The binder covers a patch of its target made mostly of loops, where several lysines and a glutamate lie alongside a valine, a serine and a phenylalanine. The target is a DUF1499 domain-containing protein from Halobacteriovorax, and the binder is a nanobody. Every structure and binding effect described here is predicted by computation, not measured.

Target sequence: MKNLLLILLTATLVTSCIDTTEPMGLGISVKKLGKVSGFALKECYEKNCVNSQREITDEKQFIEPIKIVATKDIAYEKIMKIILKEEGINIANSTSNYIRAKQVLYGKLVTDIEFFFGQNKKVQMRAEMRGVPYDLGNSRRVLESIRFKFHQNDY

Starting nanobody: QVQLVETGGGSVQAGDSLTLSCAASERISSFYAIGWYRQVPGKEREPVAALDLKKDKTNYADSVEGRFTISRDNAKNTMYLRMSSLKPEDTAVYYCAAKKDYDSDNDYDYWGQGTQVTVSS

Structure prediction before any mutation:
């Protein structure tokens, strides 16, 4: 009885967190991702989101951007190579200064991952798991892992 | 449907100043962002300046920082790009843009027709 009630409550909570606006994949519509104004990534929607363009004092949602050491083109190619080697992460959309990828865990949990090759020798980063308030730190960890690999032994 | 109309383009010499205007068919205060882009023939259109109207925050391309200023006049429904210390590299067609739907996939939802700026050495 207690275990059945816990399962039902868990299932209800997950269902109630799902956006009803016809999302692509398991959560947020693609229409809610991308750049804003040519200079910024979109604001965080869920509490699990991290974004390098948030205030540095917002320790829960701020993440340090990647510093471009050489050129934007070299940084772009490095990020692309890192993503293409990552199991469970696939490119969803790319332009000359923007990359969107999707991480899929356990066949159903989708994290959207974005890179914007912007101003001041920075790669801005954003990650957010769809449709849930908490992702056990996954959005932060996936970006930190990519940033670590970007700076490690890489030319 | 928002309509945007640029004016103020023209030919000037290096070091000169020029101000572009963009009249909007709706209240600018209802937008999330306004911006200016430019395009040189054979190249991709690039962002020049943006104003986030909710945070009142400006952004500039590195190539124009300190020389260009984006602004708006809500009473006239007009946005501006003041360009100073112009260089021949600033020669391009300049487009104003507005973002009304924050959740759209595009950087901007509405675009003007463009105005030519030519800077001679």
């Amino acid at each position: 009885m207690k275990n059945l009630l816990l399962i039902l409550l868990t299932a209800t909570l997950v269902t109630s967190c799902i956006d009803t606006t016809e999302p692509m994949g398991l959560g947020i519509s693609v229409k809610k991702l991308g750049k804003v104004s040519g200079f910024a990534l979109k604001e965080c929607y869920e509490k699990n989101c991290v974004n390098s363009q948030r205030e540095i004092t917002d320790e829960k949602q701020f993440i340090e951007p990647i510093k471009i050491v050489a050129t934007k083109d070299i940084a772009y190619e490095k990020i692309m190579k890192i993503i293409l080697k990552e199991e469970g992460i696939n490119i969803a959309n790319s332009t000359s200064n923007y990359i969107r990828a999707k991480q899929v865990l356990y066949g159903k949990l989708v994290t959207d991952i974005e890179f914007f090759f912007g101003q001041n020798k920075k790669v801005q980063m954003r990650a957010e798991m769809r449709g849930v308030p908490y992702d056990l730190g996954n959005s932060r960890r996936v970006l930190e892992s990519i940033r670590f690999k970007f700076h490690q032994n890489d030319y | 449907q928002v309509q945007l109309v640029e004016t103020g383009g023209g030919s000037v010499q290096a070091g000169d100043s020029l101000t572009l205007s963009c009249a909007a068919s709706e209240r600018i205060s209802s937008f999330y962002a306004i911006g200016w882009y430019r395009q040189v023939p054979g190249k991709e259109r690039e962002p020049v300046a943006a104003l986030d109207l909710k945070k009142d925050k400006t952004n500039y391309a590195d190539s124009v920082e300190g020389r260009f200023t984006i602004s708006r006049d809500n009473a006239k429904n007009t946005m501006y790009l003041r360009m100073s210390s112009l260089k021949p590299e600033d020669t391009a067609v300049y487009y104003c843009a507005a973002k009304k739907d924050y959740d759209s996939d595009n950087d901007y939802d509405y675009w003007g027709q463009g105005t030519q700026v030519t800077v001679s050495s």

Numbering runs sequentially along each chain. All mutations are in the binder, and each variant is built on and compared with the template, the best design so far.

What happens when CDR3 takes two acids, Tyr102Glu and Tyr108Asp?

Result: The calculation strongly disfavors the pair. In the template, Tyr102 lies against target Val36 and Lys42 and hydrogen-bonds to the backbone of target Glu43, while Tyr108 rests on target Ser37. The variant has no reliable pose. Losing the rings may matter, as may the added charge.

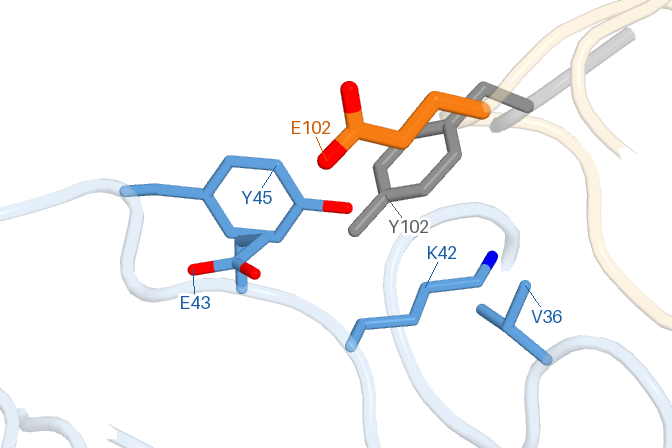
Tyr102Glu overlaid on the template's pose near target Val36, Lys42, Glu43 and Tyr45, with the old side chain gray, the new one orange and target residues blue. The close-ups each come from a single predicted structure, whose polar contacts are dashed; the text counts only contacts that most of the models share.

How does a charge reversal in CDR3, Asp107Lys, fare?

Result: It is strongly disfavored. Asp107 only grazes the target loop from Lys35 to Gly38, yet with lysine there the complex cannot be modelled confidently. Repulsion from target Lys35 is a plausible cause.

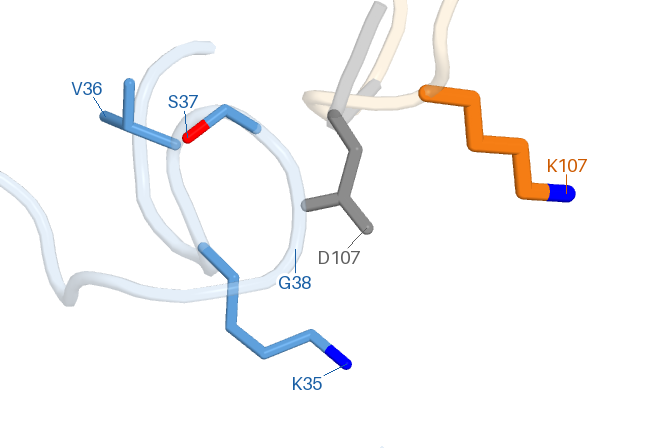
Asp107Lys beside target Lys35, Val36, Ser37 and Gly38.

What about Asp107Ser together with Tyr108Phe?

Result: This variant falls far behind in the calculation. It removes both the acid near target Lys35 and the hydroxyl from the ring on target Ser37. No dependable pose emerges, and either loss could be responsible.

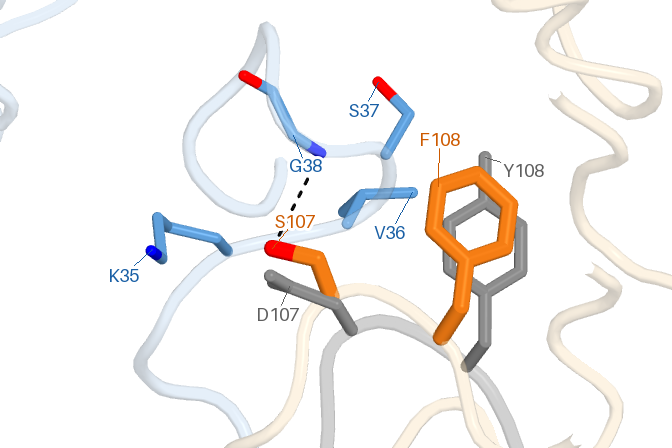
Asp107Ser and Tyr108Phe near target Lys35 through Gly38.

Suppose Asn59Leu in CDR2 is paired with Asp107Gln?

Result: The calculation weighs heavily against them. Asn59 touches target Phe39 in the template, and leucine might seem a natural partner for that ring, but the variant's placement is too uncertain to read contacts from. Position 107 also loses its charge, so the cause stays open.

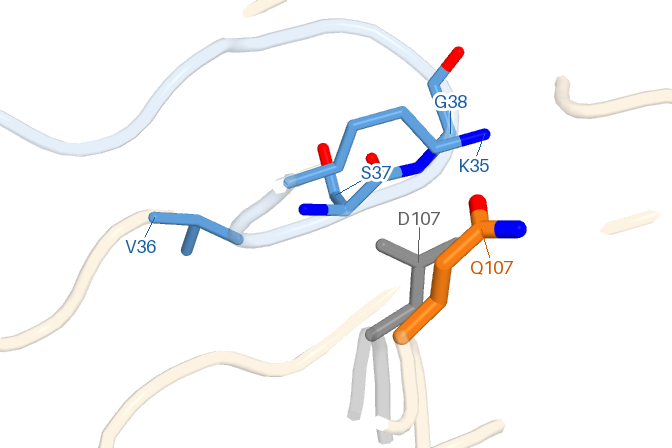
Asp107Gln next to target Lys35 through Gly38.

And if the same positions receive Asn59Phe and Asp107Glu?

Result: The pair is favored and becomes the template. Phe59 keeps the contact with target Phe39. Glu107, one carbon longer than aspartate, lies against target Lys35, forms a salt bridge with it and hydrogen-bonds to the backbone of target Gly38. That reach probably helps, though the mutations arrive together. Binder Asp52 also now sits near target Glu43, a like charge.

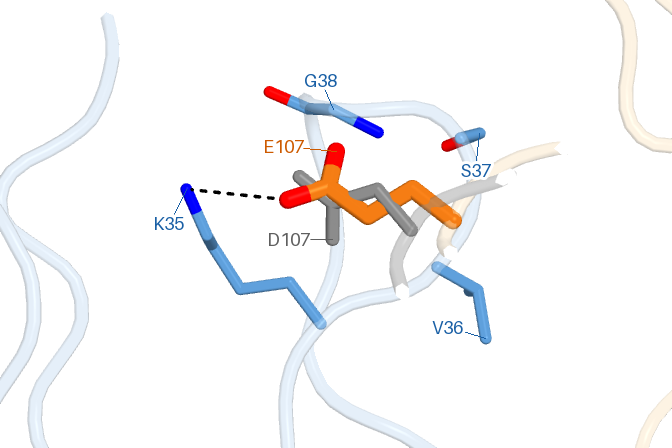
Asp107Glu with target Lys35, Val36, Ser37 and Gly38.

What follows from Ala33Ile in CDR1 with Lys99Leu in CDR3?

Result: The calculation favors this variant, and both mutations are carried forward. Ala33 has no lasting target contact, whereas Ile33 reaches target Val36 and Ser37. Lys99 touches Val36, but Leu99 has no stable contact. A branched hydrocarbon thus takes over at the valine, and a positive charge leaves a lysine-rich neighborhood. Either could account for the gain.

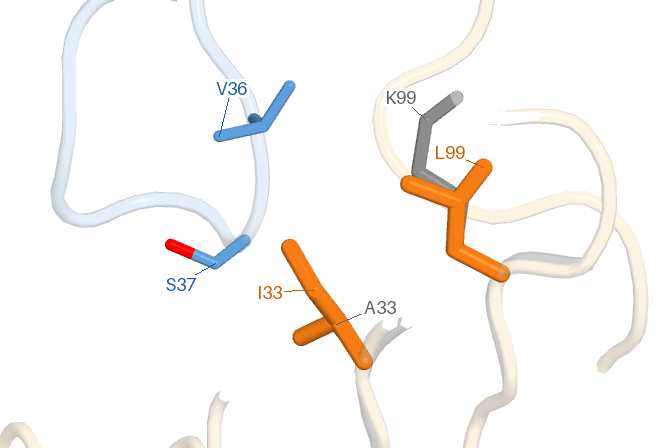
Ala33Ile and Lys99Leu near target Val36 and Ser37.

How do Ser104Tyr and Tyr108His in CDR3 compare?

Result: They are disfavored by a wide margin. The backbone hydrogen bond from Ser104 to target Lys42 disappears, and Tyr104 merely brushes target Lys31. His108 gives up the tyrosine's packing and hydrogen bond at target Ser37, which binder Tyr37 takes over. Glu107 also loses its salt bridge, and binder Ala61 leaves target Phe39, suggesting a broader shift of the interface.

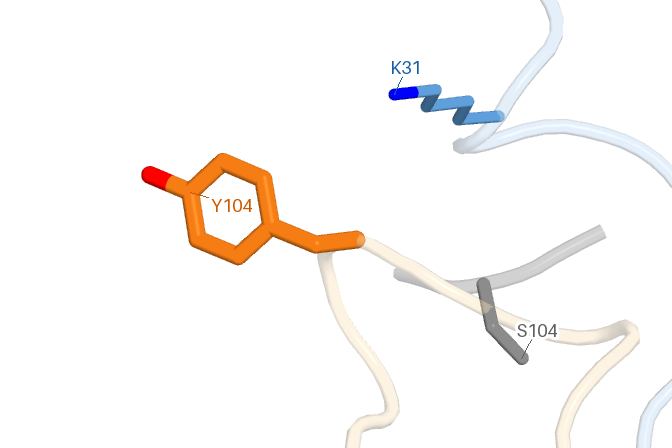
Ser104Tyr near target Lys31.

What if Ile33Ala in CDR1 is combined with Glu107Gln in CDR3?

Result: The calculation strongly disfavors the combination. Alanine drops the contacts with target Val36 and Ser37. Glutamine touches target Lys35 and Val36 but, being neutral, forms no salt bridge, and the hydrogen bond to target Gly38 goes too. Both losses may contribute.

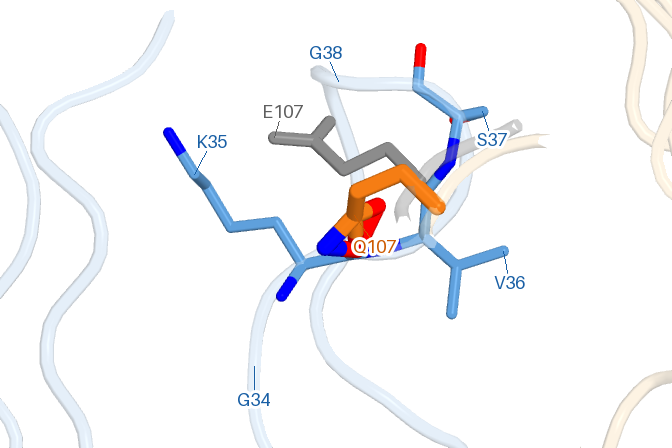
Glu107Gln beside target Gly34 through Gly38.

Where do Tyr102Gln and Asp105Glu, both in CDR3, leave the design?

Result: The variant is disfavored. Gln102 keeps a backbone hydrogen bond to target Lys42 and finds target Glu43 and Tyr45, but loses the ring's packing on Val36 and Lys42 and the bond to the Glu43 backbone. Glu105 meets target Lys31 more fully than aspartate does. The new contacts apparently do not make up for the old.

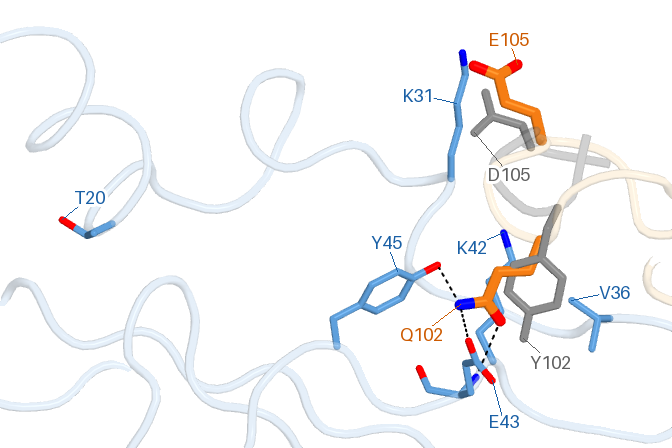
Tyr102Gln and Asp105Glu among target Lys31, Val36, Lys42, Glu43 and Tyr45.

What does Tyr108Phe do on its own?

Result: The calculation comes out strongly against it. The ring still rests on target Ser37, but the hydrogen bond to that residue's backbone is gone. Since only a hydroxyl is removed, that bond probably helps anchor CDR3.

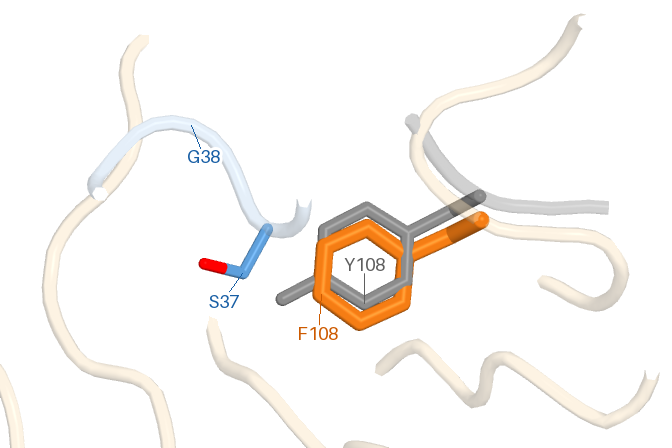
Tyr108Phe near target Ser37 and Gly38.

What happens when CDR2 reverts with Phe59Asn?

Result: The calculation is essentially indifferent, and the template keeps Phe59. Phenylalanine contacts target Phe39 and Ala40; asparagine retains Phe39 and hydrogen-bonds to target Gln119, perhaps an even trade. This suggests that Glu107 supplied most of the gain when it arrived with Phe59.

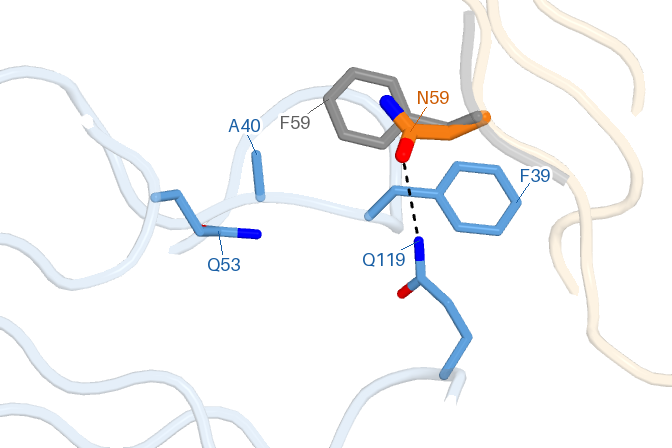
Phe59Asn among target Phe39, Ala40, Gln53 and Gln119.

How does Asp103Tyr in CDR3 fare?

Result: It is favored by the calculation and joins the template. Asp103 only skims target Lys31, Lys42 and Tyr45, while tyrosine settles against the helical target residues Lys31 and Lys32. Lysine has a long hydrocarbon stem that can support a ring, and this packing seems to outweigh the loss of a backbone hydrogen bond from Tyr102 to target Lys42.

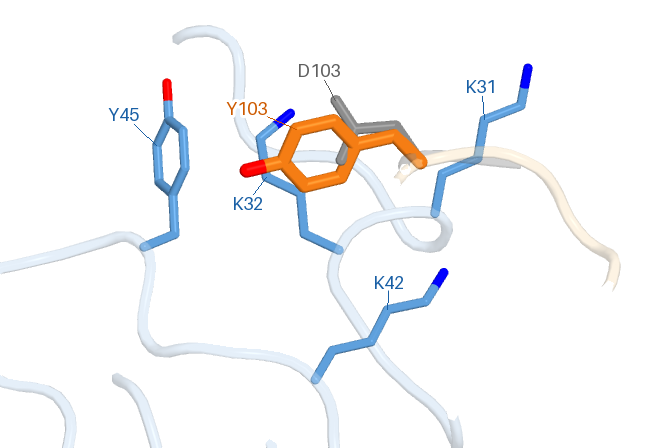
Asp103Tyr with target Lys31, Lys32, Lys42 and Tyr45.

What comes of pairing Tyr102Gln with Tyr108Met in CDR3?

Result: The calculation places the pair far below the template. Gln102 loses the tyrosine's hold on target Val36, Lys42 and Glu43, keeping only faint contacts. Met108 touches target Ser37 without the hydrogen bond, and Glu107 moves from target Lys35 to Ser37, losing its salt bridge. New contacts from binder Tyr37 and Leu99 evidently do not compensate.

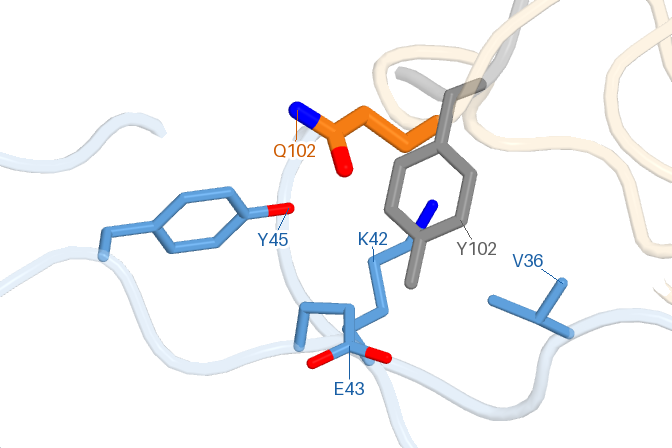
Tyr102Gln near target Val36, Lys42, Glu43 and Tyr45.

What about a hydrophobic side chain in CDR3, Glu107Leu?

Result: This mutation is heavily disfavored. Leucine lies against target Lys35 and Val36 but supplies neither the salt bridge nor the hydrogen bond to target Gly38. Packing alone appears insufficient here, consistent with every variant that removes this acid.

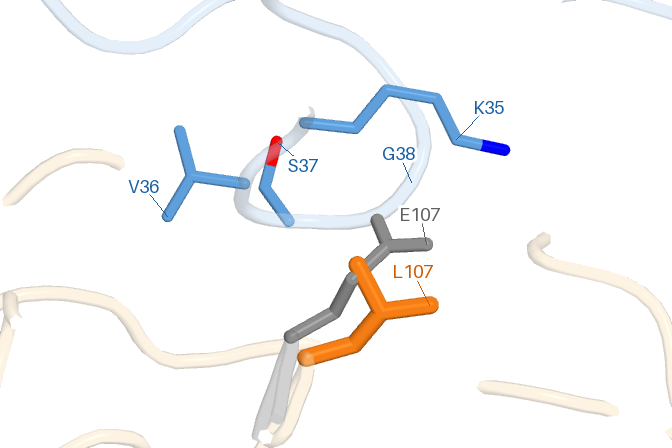
Glu107Leu beside target Lys35 through Gly38.

And how does Phe59Leu in CDR2 compare?

Result: The calculation strongly disfavors it. Both side chains touch target Phe39, so the contacts do not explain the drop. Because asparagine is tolerated, a simple need for an aromatic ring cannot explain it either.

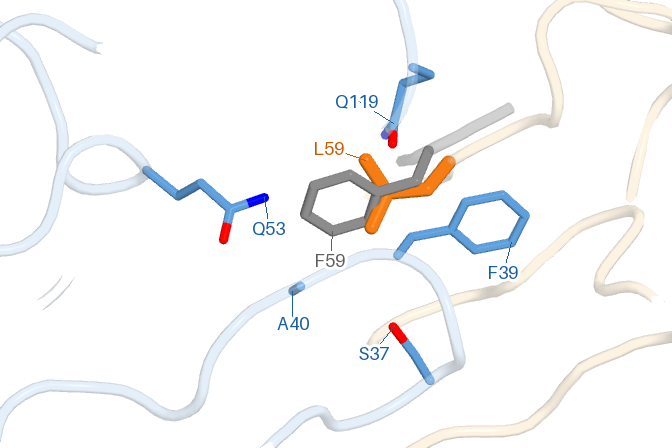
Phe59Leu among target Ser37, Phe39, Ala40, Gln53 and Gln119.

The best design overall carries Ala33Ile, Asn59Phe, Lys99Leu, Asp103Tyr and Asp107Glu. The calculation strongly favors it over the start and models its interface with confidence.

Final nanobody: QVQLVETGGGSVQAGDSLTLSCAASERISSFYIIGWYRQVPGKEREPVAALDLKKDKTFYADSVEGRFTISRDNAKNTMYLRMSSLKPEDTAVYYCAALKDYYSDNEYDYWGQGTQVTVSS

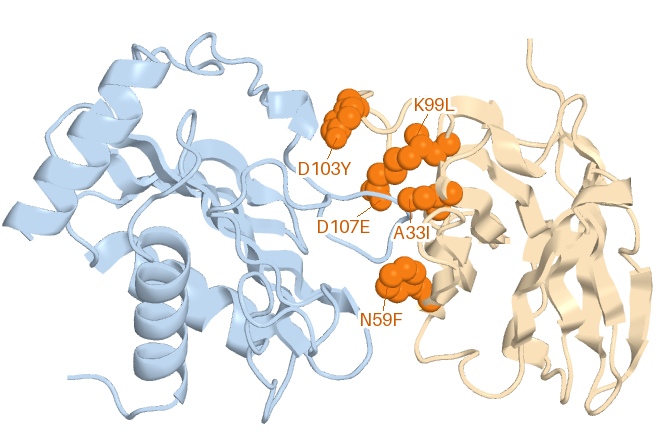
The whole final complex, with the target pale blue, the binder pale orange and side chains that differ from the start as orange spheres.

What, then, does this target want? The predictions favor a CDR3 with glutamate at 107 to reach target Lys35 and Gly38, tyrosine at 108 to hydrogen-bond to target Ser37, and tyrosine at 103 against target Lys31 and Lys32. They also support Tyr102 across target Val36 and Lys42, Ser104 beside Lys42, and Ile33 on Val36 and Ser37 together with Leu99, although these are tested only in combinations. Over target Phe39, position 59 accepts phenylalanine or asparagine. The modelled interface also includes binder Pro47, Ala50 and Ala61 around Phe39, Lys55 paired with target Glu43, and Asp62 at target Gln119 and Asn120, none of them varied. The predictions argue against a neutral or positive residue at 107, replacing the tyrosines at 102 or 108, and leucine at 59.